User: The target is a tetratricopeptide TPR_1 repeat-containing protein from Chroococcidiopsis.

Target sequence: MTATTNNKLNSIDEFPSAVEVAKIWQQKGTQLANLGKHTEALNYLNRAITIYEDNPTALVMRAVVLIHLGQNEAALTDCDRALTINPKDKQAWLFKGVALNYLGRYEQCYASYDRALGIERRSSVYRLVQVWKGIFGVGRSDSAAMTSST

Starting minibinder: DDDDLLGEITETEKYKKTFDGKDFNVTVEYVETDKFDFLWVTVEDVDSGEKELYYANLYDEDGEIDYTLDTAKAKSPAKLEVAKEAIEEFL

The two are predicted to dock like this:
Amino acid sequence: MTATTNNKLNSIDEFPSAVEVAKIWQQKGTQLANLGKHTEALNYLNRAITIYEDNPTALVMRAVVLIHLGQNEAALTDCDRALTINPKDKQAWLFKGVALNYLGRYEQCYASYDRALGIERRSSVYRLVQVWKGIFGVGRSDSAAMTSST
Amino acid sequence: DDDDLLGEITETEKYKKTFDGKDFNVTVEYVETDKFDFLWVTVEDVDSGEKELYYANLYDEDGEIDYTLDTAKAKSPAKLEVAKEAIEEFL
Repeated sequence: MTATTNNKLNSIDEFPSAVEVAKIWQQKGTQLANLGKHTEALNYLNRAITIYEDNPTALVMRAVVLIHLGQNEAALTDCDRALTINPKDKQAWLFKGVALNYLGRYEQCYASYDRALGIERRSSVYRLVQVWKGIFGVGRSDSAAMTSST
Repeated sequence: DDDDLLGEITETEKYKKTFDGKDFNVTVEYVETDKFDFLWVTVEDVDSGEKELYYANLYDEDGEIDYTLDTAKAKSPAKLEVAKEAIEEFL
């Protein structure tokens, strides 16, 4: 088939970057994954990651798709690659744990979940400590809070 | 996601090419987006299963369609030449 002449042909100055092309494939793969078409989604996520390898969002999405397809060791590898780029990626830690759980590697699974929760809990622990310090003048569990519901 | 581009594959051609005594599986896809169109080319060495992926920008130069191929990830001179031939045959 000959290519159609399309009015969207660009000037040479508008050459799409690898990042832009990778986003097209990442978006298509994400849409297919959301529709439950995981094999098709994997194909497009592979394209995205091949053309632009330092993309933690695409790596985590591919890991999710791989888990759905039962390819948990490959998913673990993608999570680890995403964590090399961003060690504080909560989603990468979470899905690493999920993959490890399916693989029966429970000690590492719980460690990965703890890392994901620890990232979240650092803010939560700070808030809890501030609440606890504020209670010095309030006391514990005051029944007065129940009257506010009436 | 304002700078995300939605793409649709509107034409696909699949065939074999022989180059330098080796066989390659070639796929050429025309991709339409809201902003630009491009070709996506997959070249697979039939014997090893190793693939290289290419994309080419298409532009109109004085009434003729020309292309610019991104070669930043190209590793195989043979696969690169197969990709170039595939683009030129598609156009």

Reply: All structures and binding outcomes here are computer predictions, not measurements.

User: How do the binder mutations p.Phe36Tyr and p.Asn57Asp affect the predicted favourability of binding?

Reply: It drops sharply, with no reliable pose. Originally, loop residue Phe36 rests against target Pro16 and Ile24, and Asn57 in strand 4 against target Phe15 and Pro16. Extra polarity and charge may suit this nonpolar patch poorly. The starting design remains the current lead.

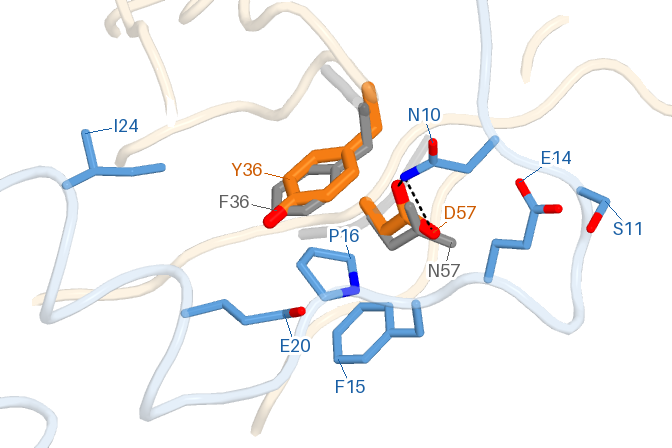
Mutations p.Asn57Asp and p.Phe36Tyr near target Phe15, Pro16 and Ile24, with old side chains gray, new ones orange and target residues blue. Each close-up shows one of several predicted models, with close polar atoms joined by dashes; only those that persist from model to model count as bonds in the text.

User: In what direction, if any, would p.Tyr30Asn with p.Phe36Tyr move predicted binding?

Reply: Downward, so neither is kept. In strand 2, Tyr30 lies against target Ala3, whereas the smaller Asn only grazes target Thr4. Tyr36 meets target Asn10, Glu14, Phe15 and Pro16, but both it and binder Thr33 lose target Ile24, which may be the cost.

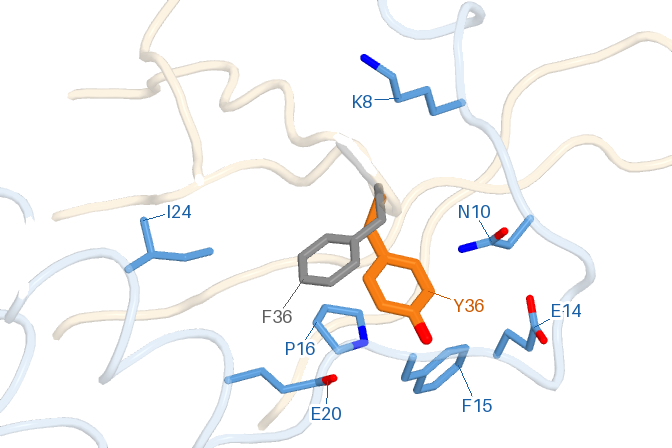
Mutation p.Phe36Tyr with target Asn10, Glu14, Phe15, Pro16 and Ile24.

User: By your best estimate, does p.Glu29Ser with p.Asp37Ser strengthen, weaken or preserve binding?

Reply: Weakens it greatly, by this estimate, leaving the pose uncertain. In the current lead, Glu29 in strand 2 forms a salt bridge with target Arg47, and Asp37 in strand 3 touches target Lys8. Serines remove both negative charges, and either loss could matter.

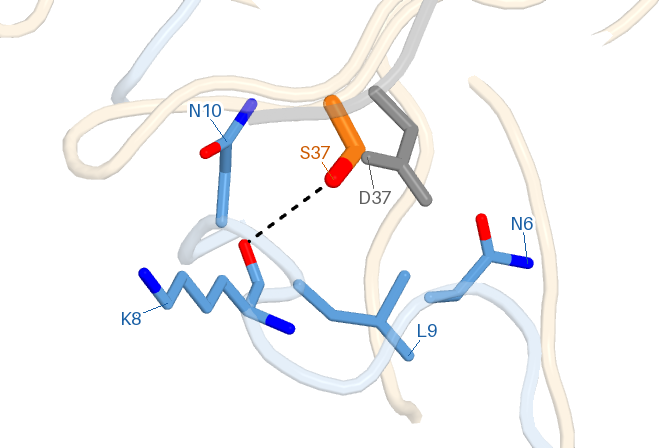
Mutation p.Asp37Ser near target Lys8, Leu9 and Asn10.

User: Does p.Glu11Asp with p.Phe38Val weaken the predicted interaction?

Reply: Yes, severely, and no dependable pose emerges. Glu11 in strand 1 only brushes the target's N-terminus, while Phe38 in strand 3 covers target Val21, Ile24 and Trp25. Valine is probably too small for that hydrophobic surface, though it is not tested alone.

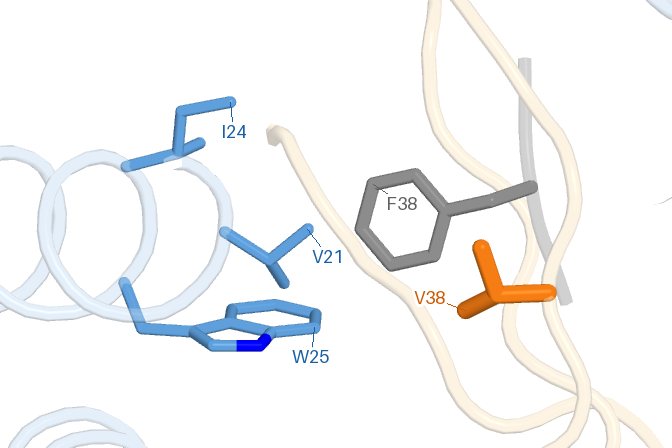
Mutation p.Phe38Val facing target Val21, Ile24 and Trp25.

User: If p.Asp1Tyr and p.Glu11Met went in, would the modelled complex be more or less stable?

Reply: About equally stable, as modelled. Neither Asp nor Tyr at the binder's tip holds a steady contact. Met11 settles against target Met1, while binder Tyr55 loses target Ile51. These changes appear to matter little, and the current lead stays.

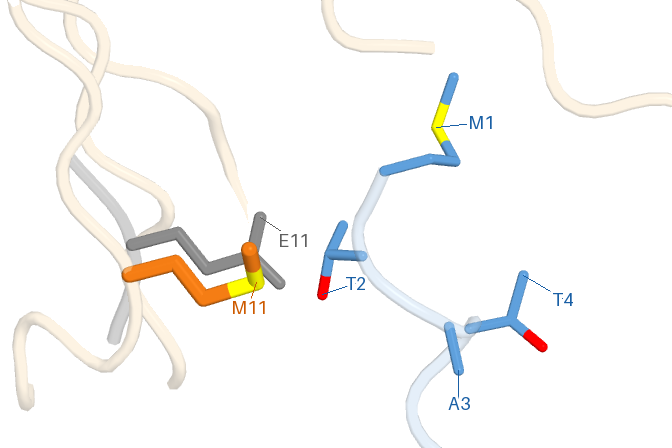
Mutation p.Glu11Met beside target Met1, Thr2, Ala3 and Thr4.

User: How is the predicted favourability of binding affected by p.Ile9Met with p.Phe36Gln?

Reply: It falls steeply, without a trustworthy pose. Ile9 in strand 1 normally nestles against target Trp25 and Tyr44. Flexible methionine may fit those rings less well, and polar glutamine may poorly replace Phe36 over target Pro16 and Ile24.

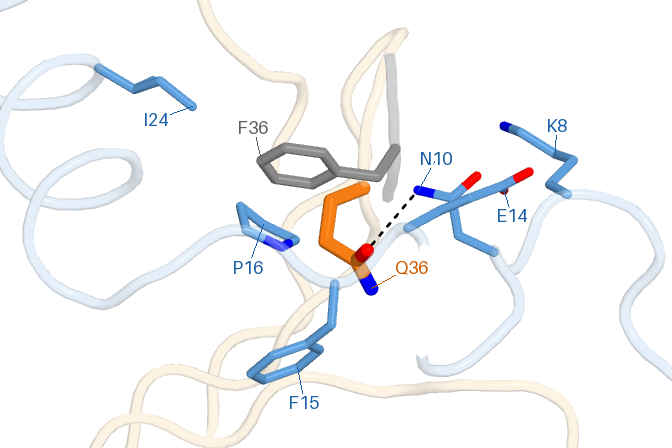
Mutation p.Phe36Gln near target Phe15, Pro16 and Ile24.

User: Which way, if any, would p.Phe38Glu with p.Tyr55Arg move predicted binding?

Reply: Far downward, and the binder has no clear placement. Tyr55 in strand 4 contacts target Phe15, Pro16, Ala18, Val21 and Ile51, and hydrogen-bonds to the backbone of Pro16 and Ala18. Replacing both it and Phe38 with charged residues probably strips the interface of its hydrophobic centre.

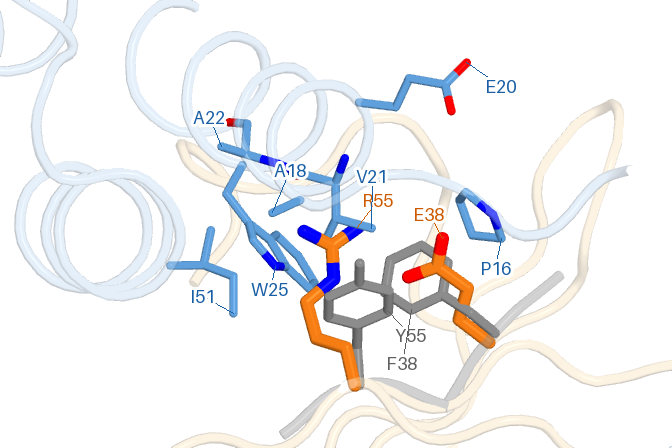
Mutations p.Tyr55Arg and p.Phe38Glu overlaid on the current lead's pose, with target Pro16, Ala18, Val21 and Trp25.

User: Would you estimate that p.Glu29Gln with p.Thr68Ile strengthens, weakens or preserves binding?

Reply: Weakens it substantially, by this estimate. The salt bridge to target Arg47 becomes a hydrogen bond from neutral Gln29. In strand 5, Ile68 touches target Phe15 as Thr did. Binder Trp40 also loses target Val21, and binder Tyr55 its hydrogen bond to target Ala18. The missing charge is a plausible cause, though not isolated.

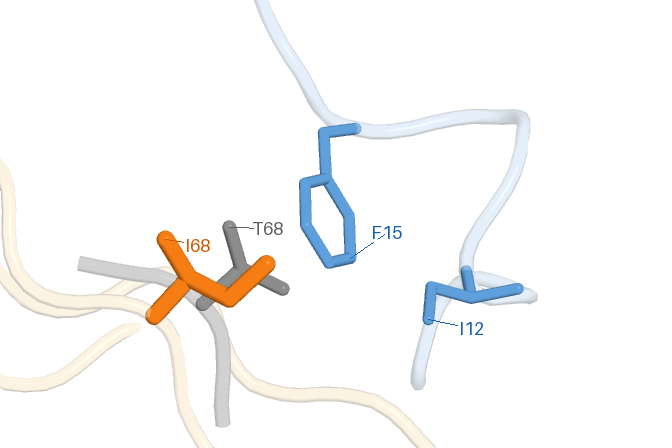
Mutation p.Thr68Ile beside target Ile12 and Phe15.

User: Is p.Glu29Lys with p.Thr33Val predicted to weaken the interaction?

Reply: Yes, drastically, with no credible pose. Lys29 would bring a positive charge toward target Arg47, probably turning attraction into repulsion. Loop residue Thr33 ordinarily touches target Ile24 and makes a backbone hydrogen bond with target Lys8; valine's share in the result is unclear.

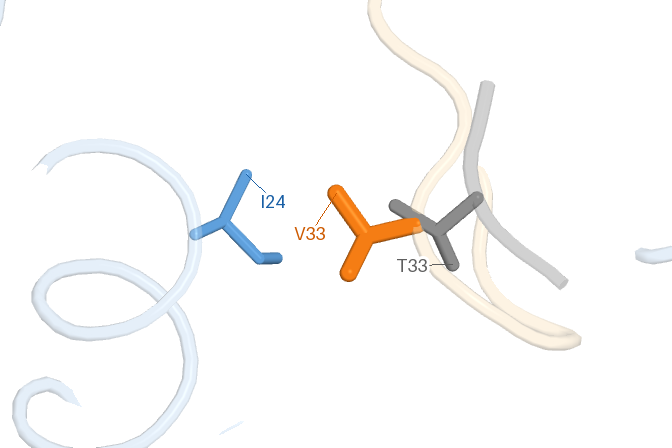
Mutation p.Thr33Val overlaid on the current lead's pose, beside target Ile24.

User: With p.Val31Ile and p.Tyr55Phe, would the modelled complex be more or less stable?

Reply: Less stable, as modelled. In strand 2, Ile31 keeps valine's contact with target Trp25. Phe55 retains only target Ala18 and Val21 and, lacking a hydroxyl, loses the hydrogen bonds to the target backbone. Binder Ile9 and Thr33 also lose target Trp25 and Ile24, respectively. The missing hydroxyl or the added bulk could be responsible.

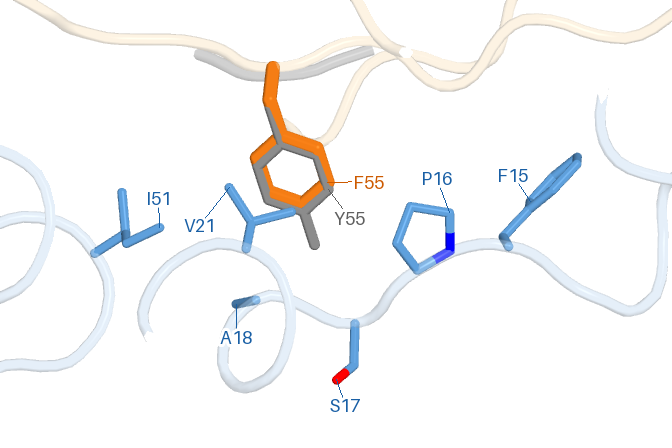
Mutation p.Tyr55Phe with target Pro16, Ala18, Val21 and Ile51.

User: What do p.Asp4Tyr and p.Glu29Trp do to the predicted favourability of binding?

Reply: It goes down markedly, and the pose is unresolved. Asp4, in the N-terminal loop, lies against target Gln27 in the current lead. Both mutations swap an acid for a bulky ring, and tryptophan cannot form the salt bridge with target Arg47, which may again explain the loss.

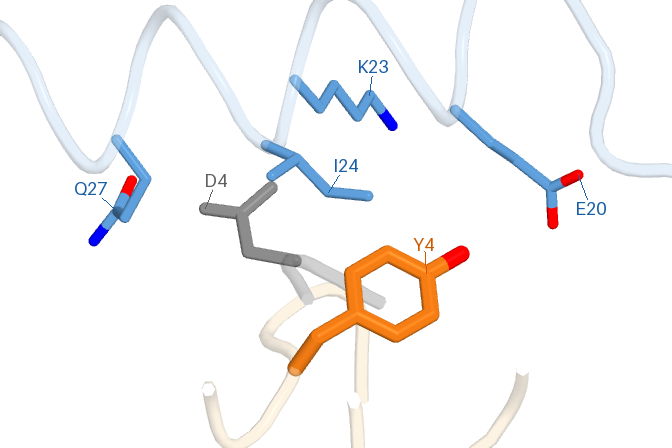
Mutation p.Asp4Tyr overlaid on the current lead's pose, near target Lys23, Ile24 and Gln27.

User: In what direction, if any, would p.Glu32Lys with p.Leu69Arg shift predicted binding?

Reply: Steeply downward, with no convincing pose. Glu32 in strand 2 scarcely reaches target Thr4, and Leu69 in strand 5 has no steady target contact, so the contacts do not explain this. Added positive charge or a disturbed binder fold might.

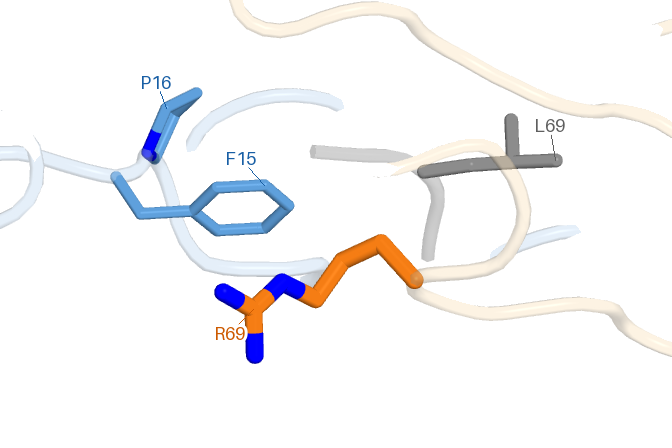
Mutation p.Leu69Arg overlaid on the current lead's pose, with target Phe15 and Pro16.

User: What is your estimate for p.Leu5Tyr with p.Leu6Glu: is binding strengthened, weakened or preserved?

Reply: Strengthened, by this estimate, and the mutant becomes the current lead. In the N-terminal loop, Leu5 touches only target Ile24, while the larger Tyr also reaches target Glu20 and Lys23. Leu6 merely skims target Gln27 and Gln31, whereas Glu hydrogen-bonds to Gln31. Either gain may outweigh binder Tyr55 losing its hydrogen bond to target Pro16.

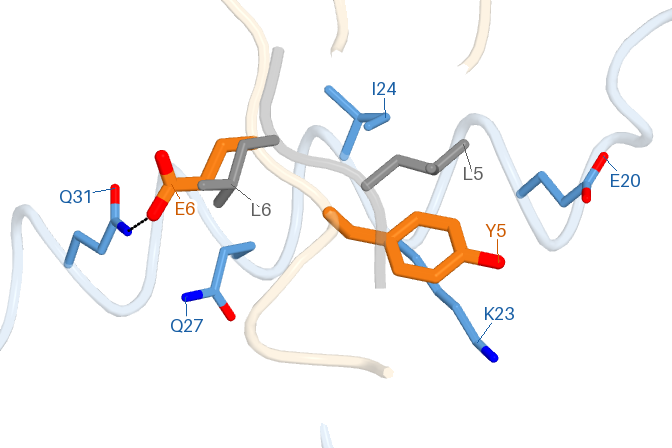
Mutations p.Leu5Tyr and p.Leu6Glu with target Glu20, Lys23, Ile24, Gln27 and Gln31.

User: Does adding p.Lys35Phe and p.Lys73Phe weaken the predicted interaction?

Reply: Yes, greatly; the pose becomes unreliable, and neither is kept. Both lysines sit in loops. Lys35 hardly touches target Asn10, but in the current lead Lys73 forms a salt bridge with target Glu53. Phenylalanine cannot pair with that acid, making position 73 the likelier cause.

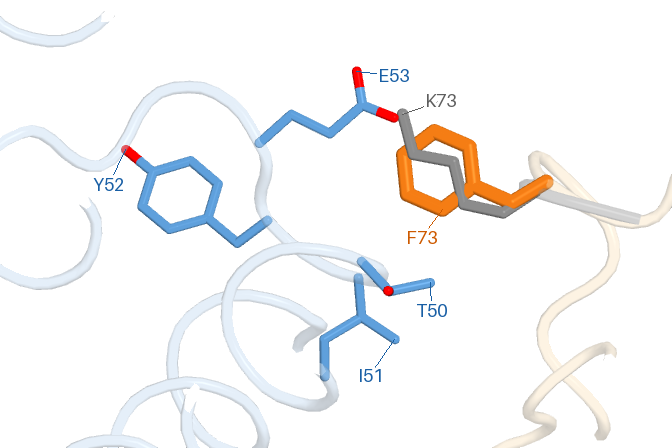
Mutation p.Lys73Phe overlaid on the current lead's pose, near target Thr50, Ile51 and Glu53.

User: If p.Asp1Ser and p.Asn57Ser went in, would the modelled complex be more or less stable?

Reply: More stable, as modelled, making this mutant the current lead. Position 1 still has no steady contact. Ser57 keeps target Pro16 but gives up Phe15. Binder Tyr55 regains its hydrogen bond to the target's Pro16 backbone, and binder Asp60 now meets target Leu9. A small, neutral side chain may let strand 4 settle better, though Ser1 could contribute.

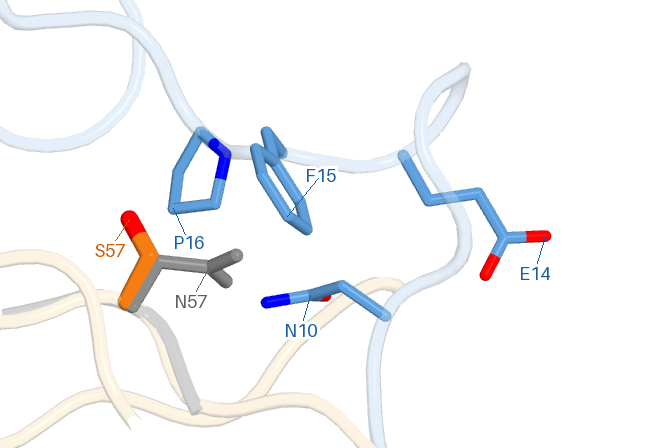
Mutation p.Asn57Ser near target Phe15 and Pro16.

User: How do p.Gly7Pro and p.Phe36Tyr affect the predicted favourability of binding?

Reply: It goes down, so neither is kept. Loop residue Gly7 only grazes target Ile24 and Lys28, while Pro presses against both. Tyr36 keeps target Pro16 and Glu20, hydrogen-bonding to the latter, but loses Ile24. Binder Tyr5 loses target Glu20, although it and binder Asp3 gain backbone hydrogen bonds with target Gln27, and binder Tyr55 regains target Ile51. These mixed changes give no clear explanation; proline may strain the loop, or Tyr36 may cover Ile24 poorly.

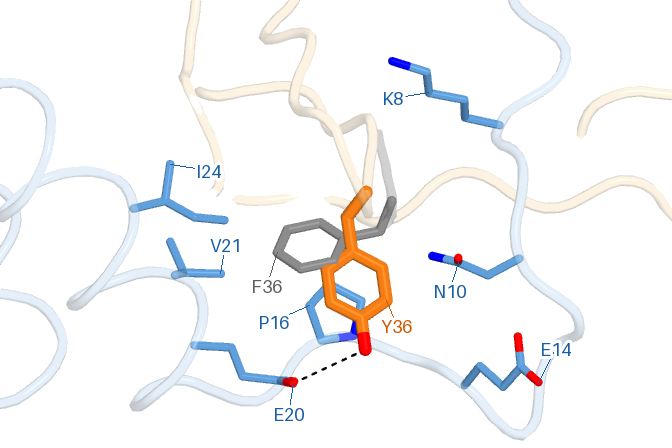
Mutation p.Phe36Tyr with target Pro16, Glu20 and Ile24.

User: Which design is best overall, and what does this target want?

Reply: The best carries p.Asp1Ser, p.Leu5Tyr, p.Leu6Glu and p.Asn57Ser. It is predicted to bind far better than the start, with a confidently modelled interface.

Final sequence: SDDDYEGEITETEKYKKTFDGKDFNVTVEYVETDKFDFLWVTVEDVDSGEKELYYASLYDEDGEIDYTLDTAKAKSPAKLEVAKEAIEEFL

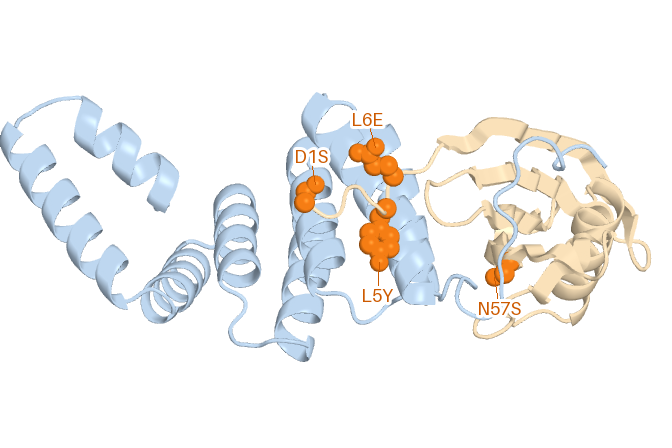
The whole final complex, with the target pale blue, the binder pale orange and side chains that differ from the start as orange spheres.

The mutations come in pairs, so individual preferences are inferences. The predictions favour a hydrophobic centre, with binder Ile9, Val31, Phe38 and Trp40 around target Trp25, and Phe36 over target Pro16 and Ile24. Binder Tyr55 offers a ring for target Val21 and a hydroxyl for the target backbone at Pro16 and Ala18.

Around this centre, they favour an acid at binder position 29 for target Arg47, a base at 73 for target Glu53, and Asp37 beside target Lys8. Tyr5 along the target's Glu20–Ile24 helix and a small, neutral Ser57 also appear to fit. Glu6 accompanies Tyr5, but its hydrogen bond is not among the final contacts.

The predictions argue against shrinking or charging the central aromatics, adding polarity at binder position 36, removing Tyr55's hydroxyl or breaking either salt bridge.